# Shaping a nanobody interface against a phage RNA demethylase

The starting design is a 116-residue nanobody, modelled with its three binding loops (CDRs) and part of its framework against an RNA demethylase from an unclassified Caudoviricetes phage. All structures and outcomes here are model predictions, untested by experiment.

Target, possibly one domain of the protein: MPERSPLSEIFCRNTTIAAMERALGVSNIDPKHVDCWANRYRVGERIAPHRDSSGSVQFIVCLKAPIDLTSGGILHLKVADALFPCPLTPGDALLWEATSIEHWTTPLVATQHEPTPERITLVGRYYL

Starting nanobody: QVQLVESGGGLVRTGGSLRLSCAASGSNLRKSNVKWYRQAPGLQREWIATIQPRGHIFYASSVEGRFTGSRENEETVYLYLNNLEPEDTAVYYCEVGPQFSLDDYWGQGTQVTVSS

Predicted complex (target, then binder):
Amino acid sequence: MPERSPLSEIFCRNTTIAAMERALGVSNIDPKHVDCWANRYRVGERIAPHRDSSGSVQFIVCLKAPIDLTSGGILHLKVADALFPCPLTPGDALLWEATSIEHWTTPLVATQHEPTPERITLVGRYYL
Amino acid sequence: QVQLVESGGGLVRTGGSLRLSCAASGSNLRKSNVKWYRQAPGLQREWIATIQPRGHIFYASSVEGRFTGSRENEETVYLYLNNLEPEDTAVYYCEVGPQFSLDDYWGQGTQVTVSS
């Protein structure tokens, strides 16, 4: 069973599951098979290019992003041969196939105008 | 409230190895991102590794290939430091990312000193 947390209350509530099922055209998402966490990234942090090791769908929600793009922390997705930079802002969400989509973030970079940039995302990983 | 304790630091010669531990009291770390940072005197705290739940481990380029993160049980996360250099001398901290509020939890740090 997933442990109770504010994140599981968000990603596992009936309305969220119903929305995900509608978006994916399925009817079999089990809320007990949803992993949830948050990521906070600080100066220097990045995620190297990879595909996730498990899960069917990754759903992320941006809570905080750097003030401008020169501060980095930009998510990139590679779908087939096409490259999609995704400079998310608070409230934006993305959904992708977890094990098949290569993705990474550029490092967060301190600038004079933004010496302590941050990126915060909420993550739900769904298993079909 | 979660309390974190880092341990495993010490004095080691160049080329040596250490194993750092990050342990939680009052909770477990199974579902949490655990991150390692270090801070040398007079410098900013530097991110060095992120150990995701059930997932990938990411490293700063300065330590990739030399440091290895590990989850060996639900209560403790490790950072193996290999081929240490004097530039790795710092206080090492673990952090558990936000779960309930956006507050982070930090340990008090463990000193690593690498002599030539």

Numbering is sequential along each chain, not by an antibody scheme, and every swap is in the binder. The binder initially lies along a target strand and the following loop. Its Lys35, Glu64, Glu95 and Asp104 form salt bridges with the target's Glu45, Arg46, Arg42 and Arg40, while its Trp47 and Phe58 rest against that loop.

## 1. Positions 33, 95, 98 and 102

With asparagine 33 to glutamine, glutamate 95 to arginine, proline 98 to asparagine and leucine 102 to glycine, the predicted interaction is greatly weakened. No reliable placement emerges, so the new contacts are unknown. Binder Glu95 pairs with target Arg42, and reversing its charge plausibly creates repulsion, although the other swaps may contribute.

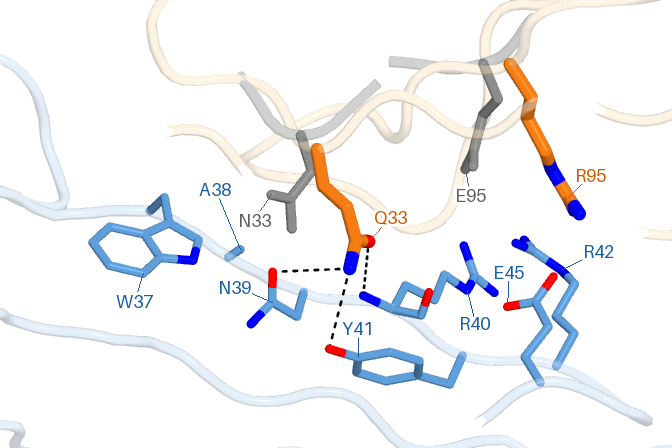
Asparagine 33 to glutamine and glutamate 95 to arginine near target Asn39 and Arg42, with old side chains gray, new ones orange and target residues blue. Only one of the repeated predictions is pictured each time, with dashes for its possible hydrogen bonds; the text follows the consensus of the predictions, so the two can differ.

## 2. Positions 58 and 102

Phenylalanine 58 to isoleucine with leucine 102 to glutamine is computed to be far worse than the best design so far, still the starting one. The binder finds no dependable position. Its original ring lies against target Ile47, Ala48 and His50, a surface that branched isoleucine may cover less well.

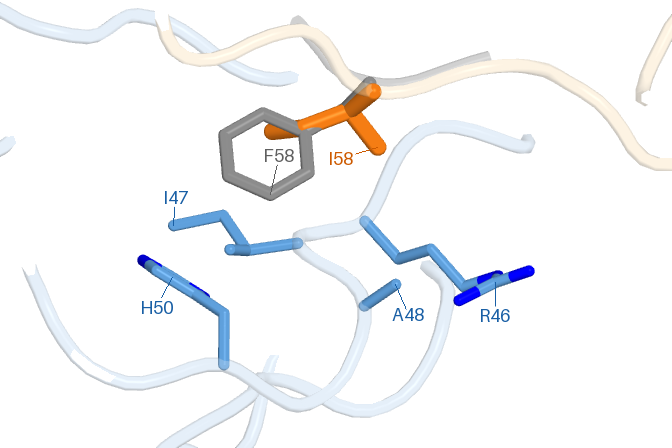
Phenylalanine 58 to isoleucine beside target Ile47, Ala48 and His50.

## 3. Positions 58, 59, 98 and 104

Phenylalanine 58 to tyrosine, tyrosine 59 to phenylalanine, proline 98 to glutamine and aspartate 104 to arginine leave the predicted hold much looser. The binding geometry is uncertain. One suspect is the binder's new Arg104, which puts a positive charge where aspartate pairs with target Arg40 and Arg42.

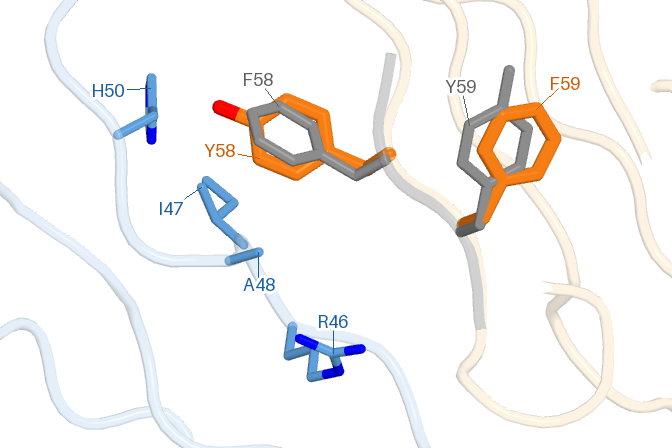
Phenylalanine 58 to tyrosine and tyrosine 59 to phenylalanine, laid onto the earlier pose near target Arg46, Ile47 and His50.

## 4. Positions 30 and 33

In the variant combining arginine 30 to lysine and asparagine 33 to phenylalanine, the predicted interaction is roughly preserved. The binder loses its salt bridge to target Glu3 and trades a hydrogen bond to target Asn39 for ring packing against Trp37 and Asn39. Gains and losses may cancel, and neither swap is kept.

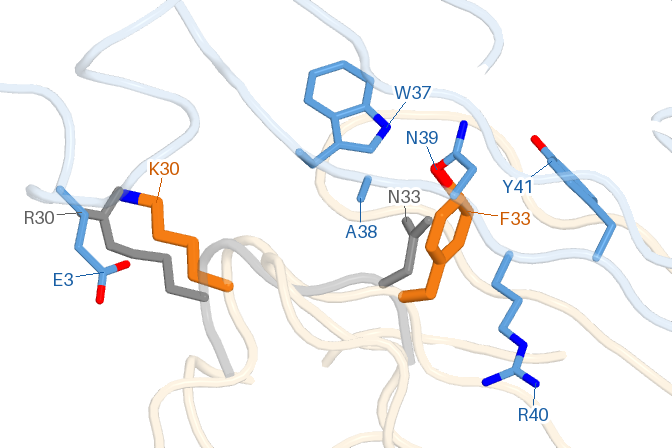
Arginine 30 to lysine and asparagine 33 to phenylalanine, with target Glu3, Trp37 and Asn39.

## 5. Positions 33 and 102

Asparagine 33 to histidine with leucine 102 to asparagine is computed to be about equivalent to the best design so far. Binder His33 leans on target Trp37, while binder Asn102 makes no lasting contact. Leucine's backbone bond to target Arg40 and packing on Leu63 therefore seem dispensable here. The starting design stays.

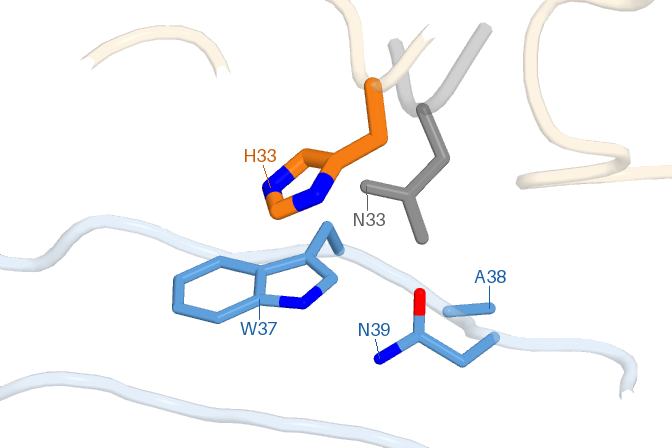
Asparagine 33 to histidine beside target Trp37, Ala38 and Asn39.

## 6. Positions 31, 33, 50 and 104

Lysine 31 to leucine, asparagine 33 to threonine, threonine 50 to lysine and aspartate 104 to tryptophan loosen the modelled hold sharply. No trustworthy complex results. The swaps remove the charges that pair with target Asp35, Arg40 and Arg42, but the cause cannot be assigned to any one of them.

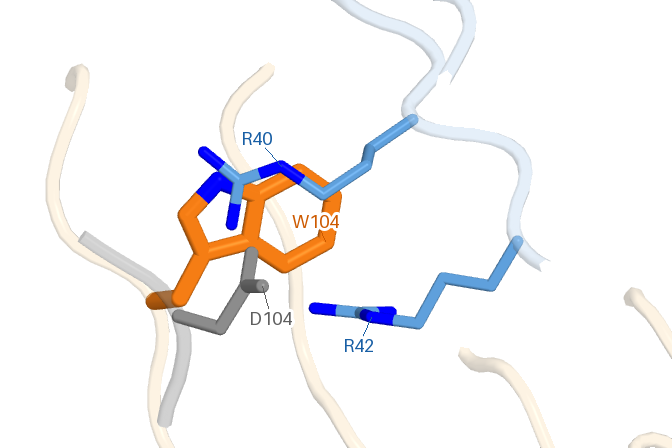
Aspartate 104 to tryptophan, laid onto the earlier pose near target Arg40 and Arg42.

## 7. Positions 33, 100, 102 and 104

With asparagine 33 to arginine, phenylalanine 100 to tryptophan, leucine 102 to isoleucine and aspartate 104 to tyrosine, the predicted interaction is greatly strengthened. All four are carried forward.

Where phenylalanine rests only on target Ser5, the binder's Trp100 packs among target Pro2, Leu7, Ser8, Cys12, Val34 and Cys36, and forms a backbone-to-backbone hydrogen bond with Cys36. Its larger ring system plausibly fills this mostly nonpolar site between helix and strand. Binder Ile102 meets target Leu7, and binder Arg33 lies against target Trp37 and Asn39. Binder Tyr104 replaces salt bridges with packing on target Arg40 and hydrogen bonds to the backbone of Ala38 and Arg40. The credit belongs to the set.

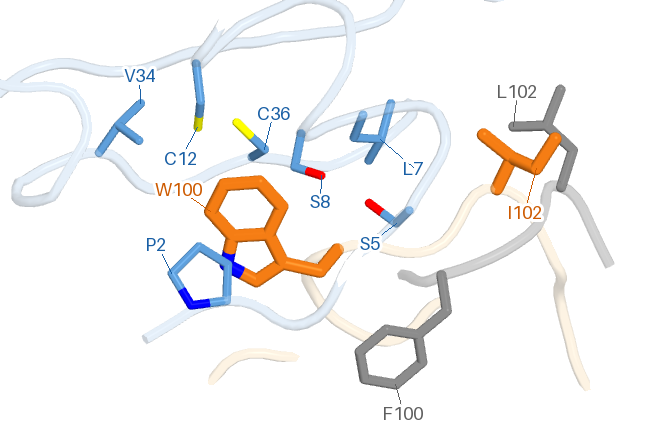
Phenylalanine 100 to tryptophan and leucine 102 to isoleucine near target Leu7, Val34 and Cys36, with the old binder laid onto the new pose.

## 8. Positions 33, 54, 58 and 95

Arginine 33 to tyrosine, arginine 54 to glutamine, phenylalanine 58 to glycine and glutamate 95 to alanine give a far worse prediction than the best design so far. The binder has no credible placement. Stripping away both the ring against target Ile47 and the acid facing target Arg42 may leave too little support along the loop.

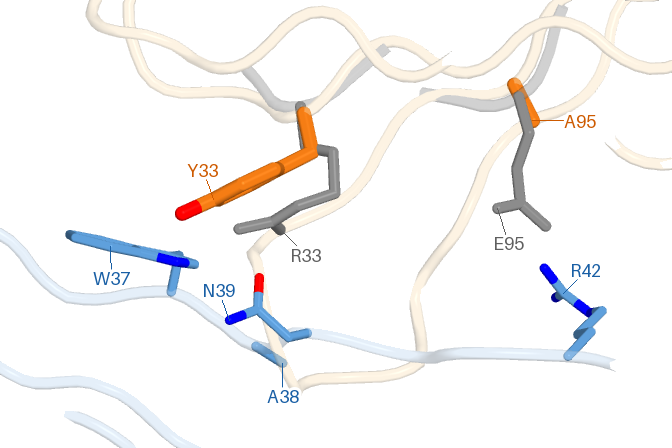
Arginine 33 to tyrosine and glutamate 95 to alanine, laid onto the earlier pose near target Trp37 and Arg42.

## 9. Positions 52 and 54

Glutamine 52 to tyrosine and arginine 54 to proline leave the predicted hold tighter, and both are retained. Glutamine only grazes target Ile47, whereas the tyrosine ring packs against it. Proline gives up a salt bridge to target Asp35 and a hydrogen bond to Tyr127, merely brushing Ser53. Better nonpolar packing or a stiffer CDR2 may outweigh those losses.

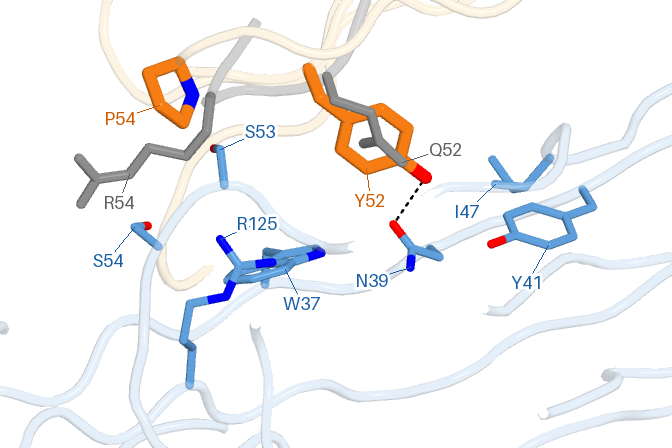
Glutamine 52 to tyrosine and arginine 54 to proline, with target Asn39, Ile47 and Ser53.

## 10. Positions 33, 52, 54 and 102

In the variant with arginine 33 to glutamate, tyrosine 52 to leucine, proline 54 to tryptophan and isoleucine 102 to leucine, the modelled interaction is much weaker. The binder shifts. Its Leu52 misses target Ile47, and its Leu102 loses isoleucine's packing on target Leu7 and Leu122. New contacts from binder Trp54 to target Asp35 and Trp37, and from binder Glu33 to the backbone of target Arg40, apparently fail to compensate.

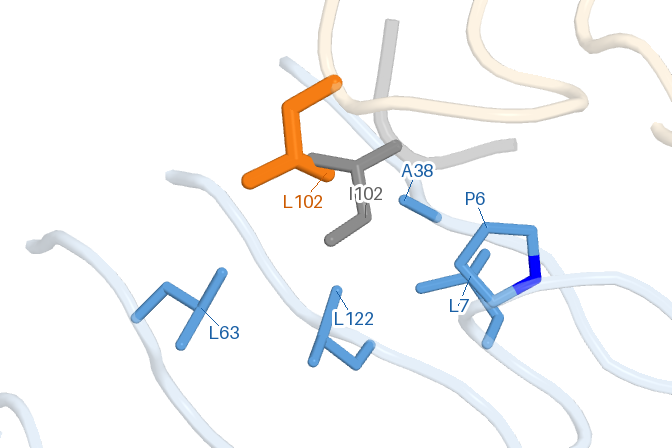
Isoleucine 102 to leucine near target Pro6, Leu7 and Leu122.

## 11. Positions 97 and 100

Glycine 97 to tyrosine with tryptophan 100 to phenylalanine is computed to be far worse than the best design so far. Binder Tyr97 adds packing on target Arg40 and a hydrogen bond to Arg42. Binder Phe100, however, keeps only its contacts with target Cys36, losing those with Leu7, Ser8, Cys12, Val34 and others. The smaller ring probably underfills the site.

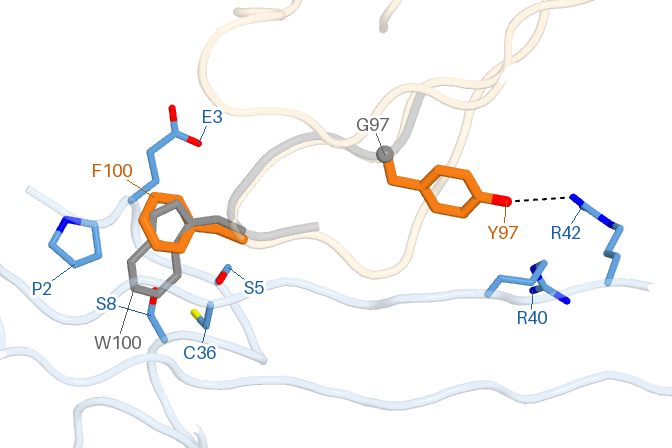
Glycine 97 to tyrosine and tryptophan 100 to phenylalanine, with target Ser8, Cys36, Arg40 and Arg42.

## 12. Positions 33, 52, 54 and 58

Arginine 33 to leucine, tyrosine 52 to phenylalanine, proline 54 to aspartate and phenylalanine 58 to proline leave the expected hold far looser. The binder adopts a different arrangement, with its residues 52 and 58 leaving target Ile47 for the area around Tyr127. Its Asp54 ends up near target Asp30, a like charge. These contacts may be a consequence of the move rather than its cause.

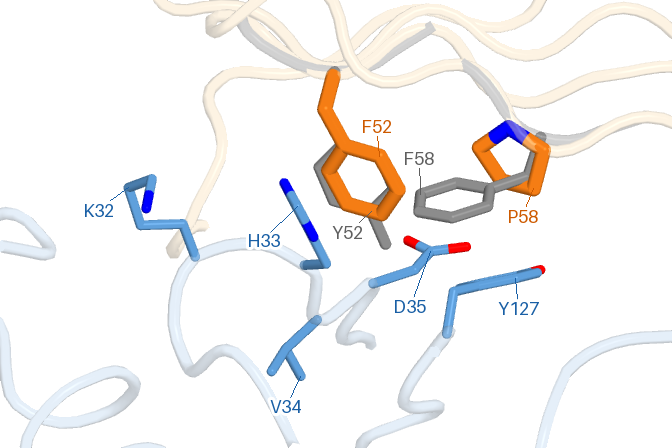
Tyrosine 52 to phenylalanine and phenylalanine 58 to proline near target His33, Val34 and Tyr127, with the old binder laid onto the new pose.

## 13. Positions 33 and 97

With arginine 33 to isoleucine and glycine 97 to tyrosine, the predicted interaction is strengthened, and both swaps are kept. Binder Ile33 covers target Asn39 as well as Trp37. Binder Tyr97 packs on target Asn39 and Arg40, where glycine offers no side chain. Nearby, the binder gains hydrogen bonds to target Trp37, Asn39 and Glu45. Since design 11 shares this tyrosine, its decline more likely reflects the loss of tryptophan, although residue 33 also differs.

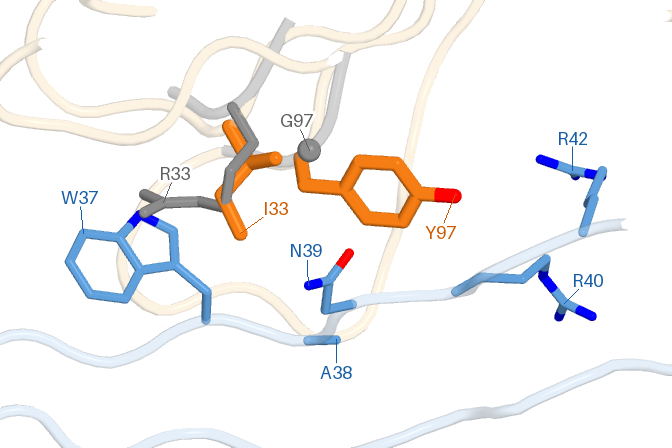
Arginine 33 to isoleucine and glycine 97 to tyrosine beside target Trp37, Asn39 and Arg40.

## 14. Positions 56, 97, 99 and 104

Histidine 56 to asparagine, tyrosine 97 to threonine, glutamine 99 to serine and tyrosine 104 to aspartate are together predicted to be worse than the best design so far. The first three shorten side chains that pack on target His50, on Asn39 and Arg40, and on Asp35 and Trp37, respectively, leaving only glancing contact. Binder Asp104 restores salt bridges to target Arg40 and Arg42, seemingly too little to repay the lost packing.

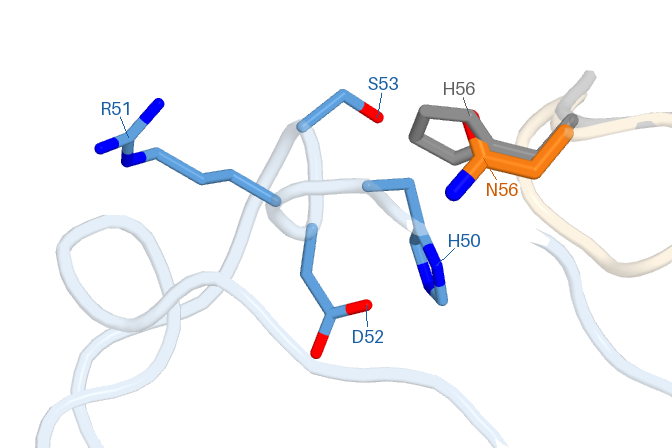
Histidine 56 to asparagine beside target His50, Arg51 and Asp52.

## 15. Positions 33, 58, 59 and 100

Isoleucine 33 to valine, phenylalanine 58 to alanine, tyrosine 59 to glutamine and tryptophan 100 to threonine make the computed hold much looser. Binder Thr100 reaches only target Ser5 and Pro6, binder Ala58 only target Ile47, and binder Val33 only target Trp37. Binder Gln59 preserves the backbone bond to target Arg46, so the smaller side chains at the other three positions are the likelier cause.

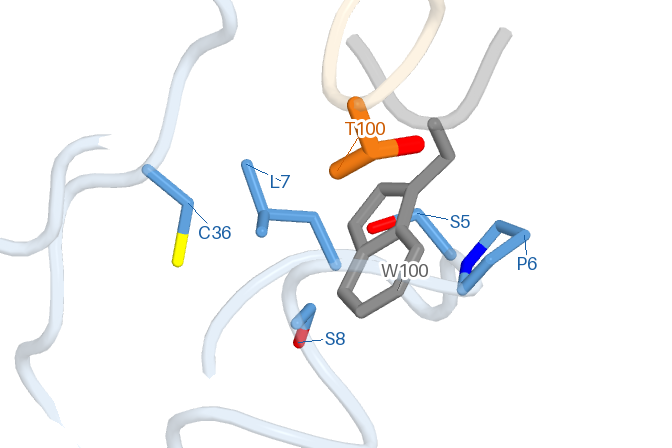
Tryptophan 100 to threonine near target Ser5, Pro6 and Cys36, with the old binder laid onto the new pose.

## What the predictions favor

Design 13 is the best overall, with a confidently modelled interface and far better predicted binding than the start. It differs from the starting nanobody at Ile33, Tyr52, Pro54, Tyr97, Trp100, Ile102 and Tyr104.

Its sequence: QVQLVESGGGLVRTGGSLRLSCAASGSNLRKSIVKWYRQAPGLQREWIATIYPPGHIFYASSVEGRFTGSRENEETVYLYLNNLEPEDTAVYYCEVYPQWSIDYYWGQGTQVTVSS

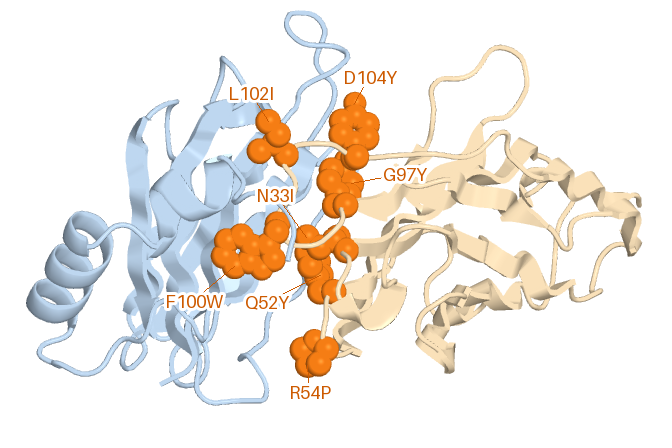
The whole final complex, with the target pale blue, the binder pale orange and side chains that differ from the start as orange spheres.

The predictions favor aromatic anchors at both ends of the site. Binder Trp100 fills the space around target Leu7, Cys12, Val34 and Cys36, with binder Ile102 alongside. Binder Phe58 covers target Ile47, Ala48 and His50, flanked by binder Tyr52 and His56. Every design replacing Trp100 or Phe58 fares far worse, though neither is changed alone.

Between the anchors, the models favor side chains that reach and cover the target strand from Asp35 to Arg40: the binder's Ile33, Tyr97, Gln99 and Tyr104. They also favor keeping binder Glu95, Lys35 and Glu64 opposite target Arg42, Glu45 and Arg46, whereas the salt bridges from binder positions 54 and 104 appear replaceable. The changes to avoid, on this computed evidence, are shrinking the anchors, shortening the side chains along the strand, and placing positive charge against the target's Arg40 and Arg42.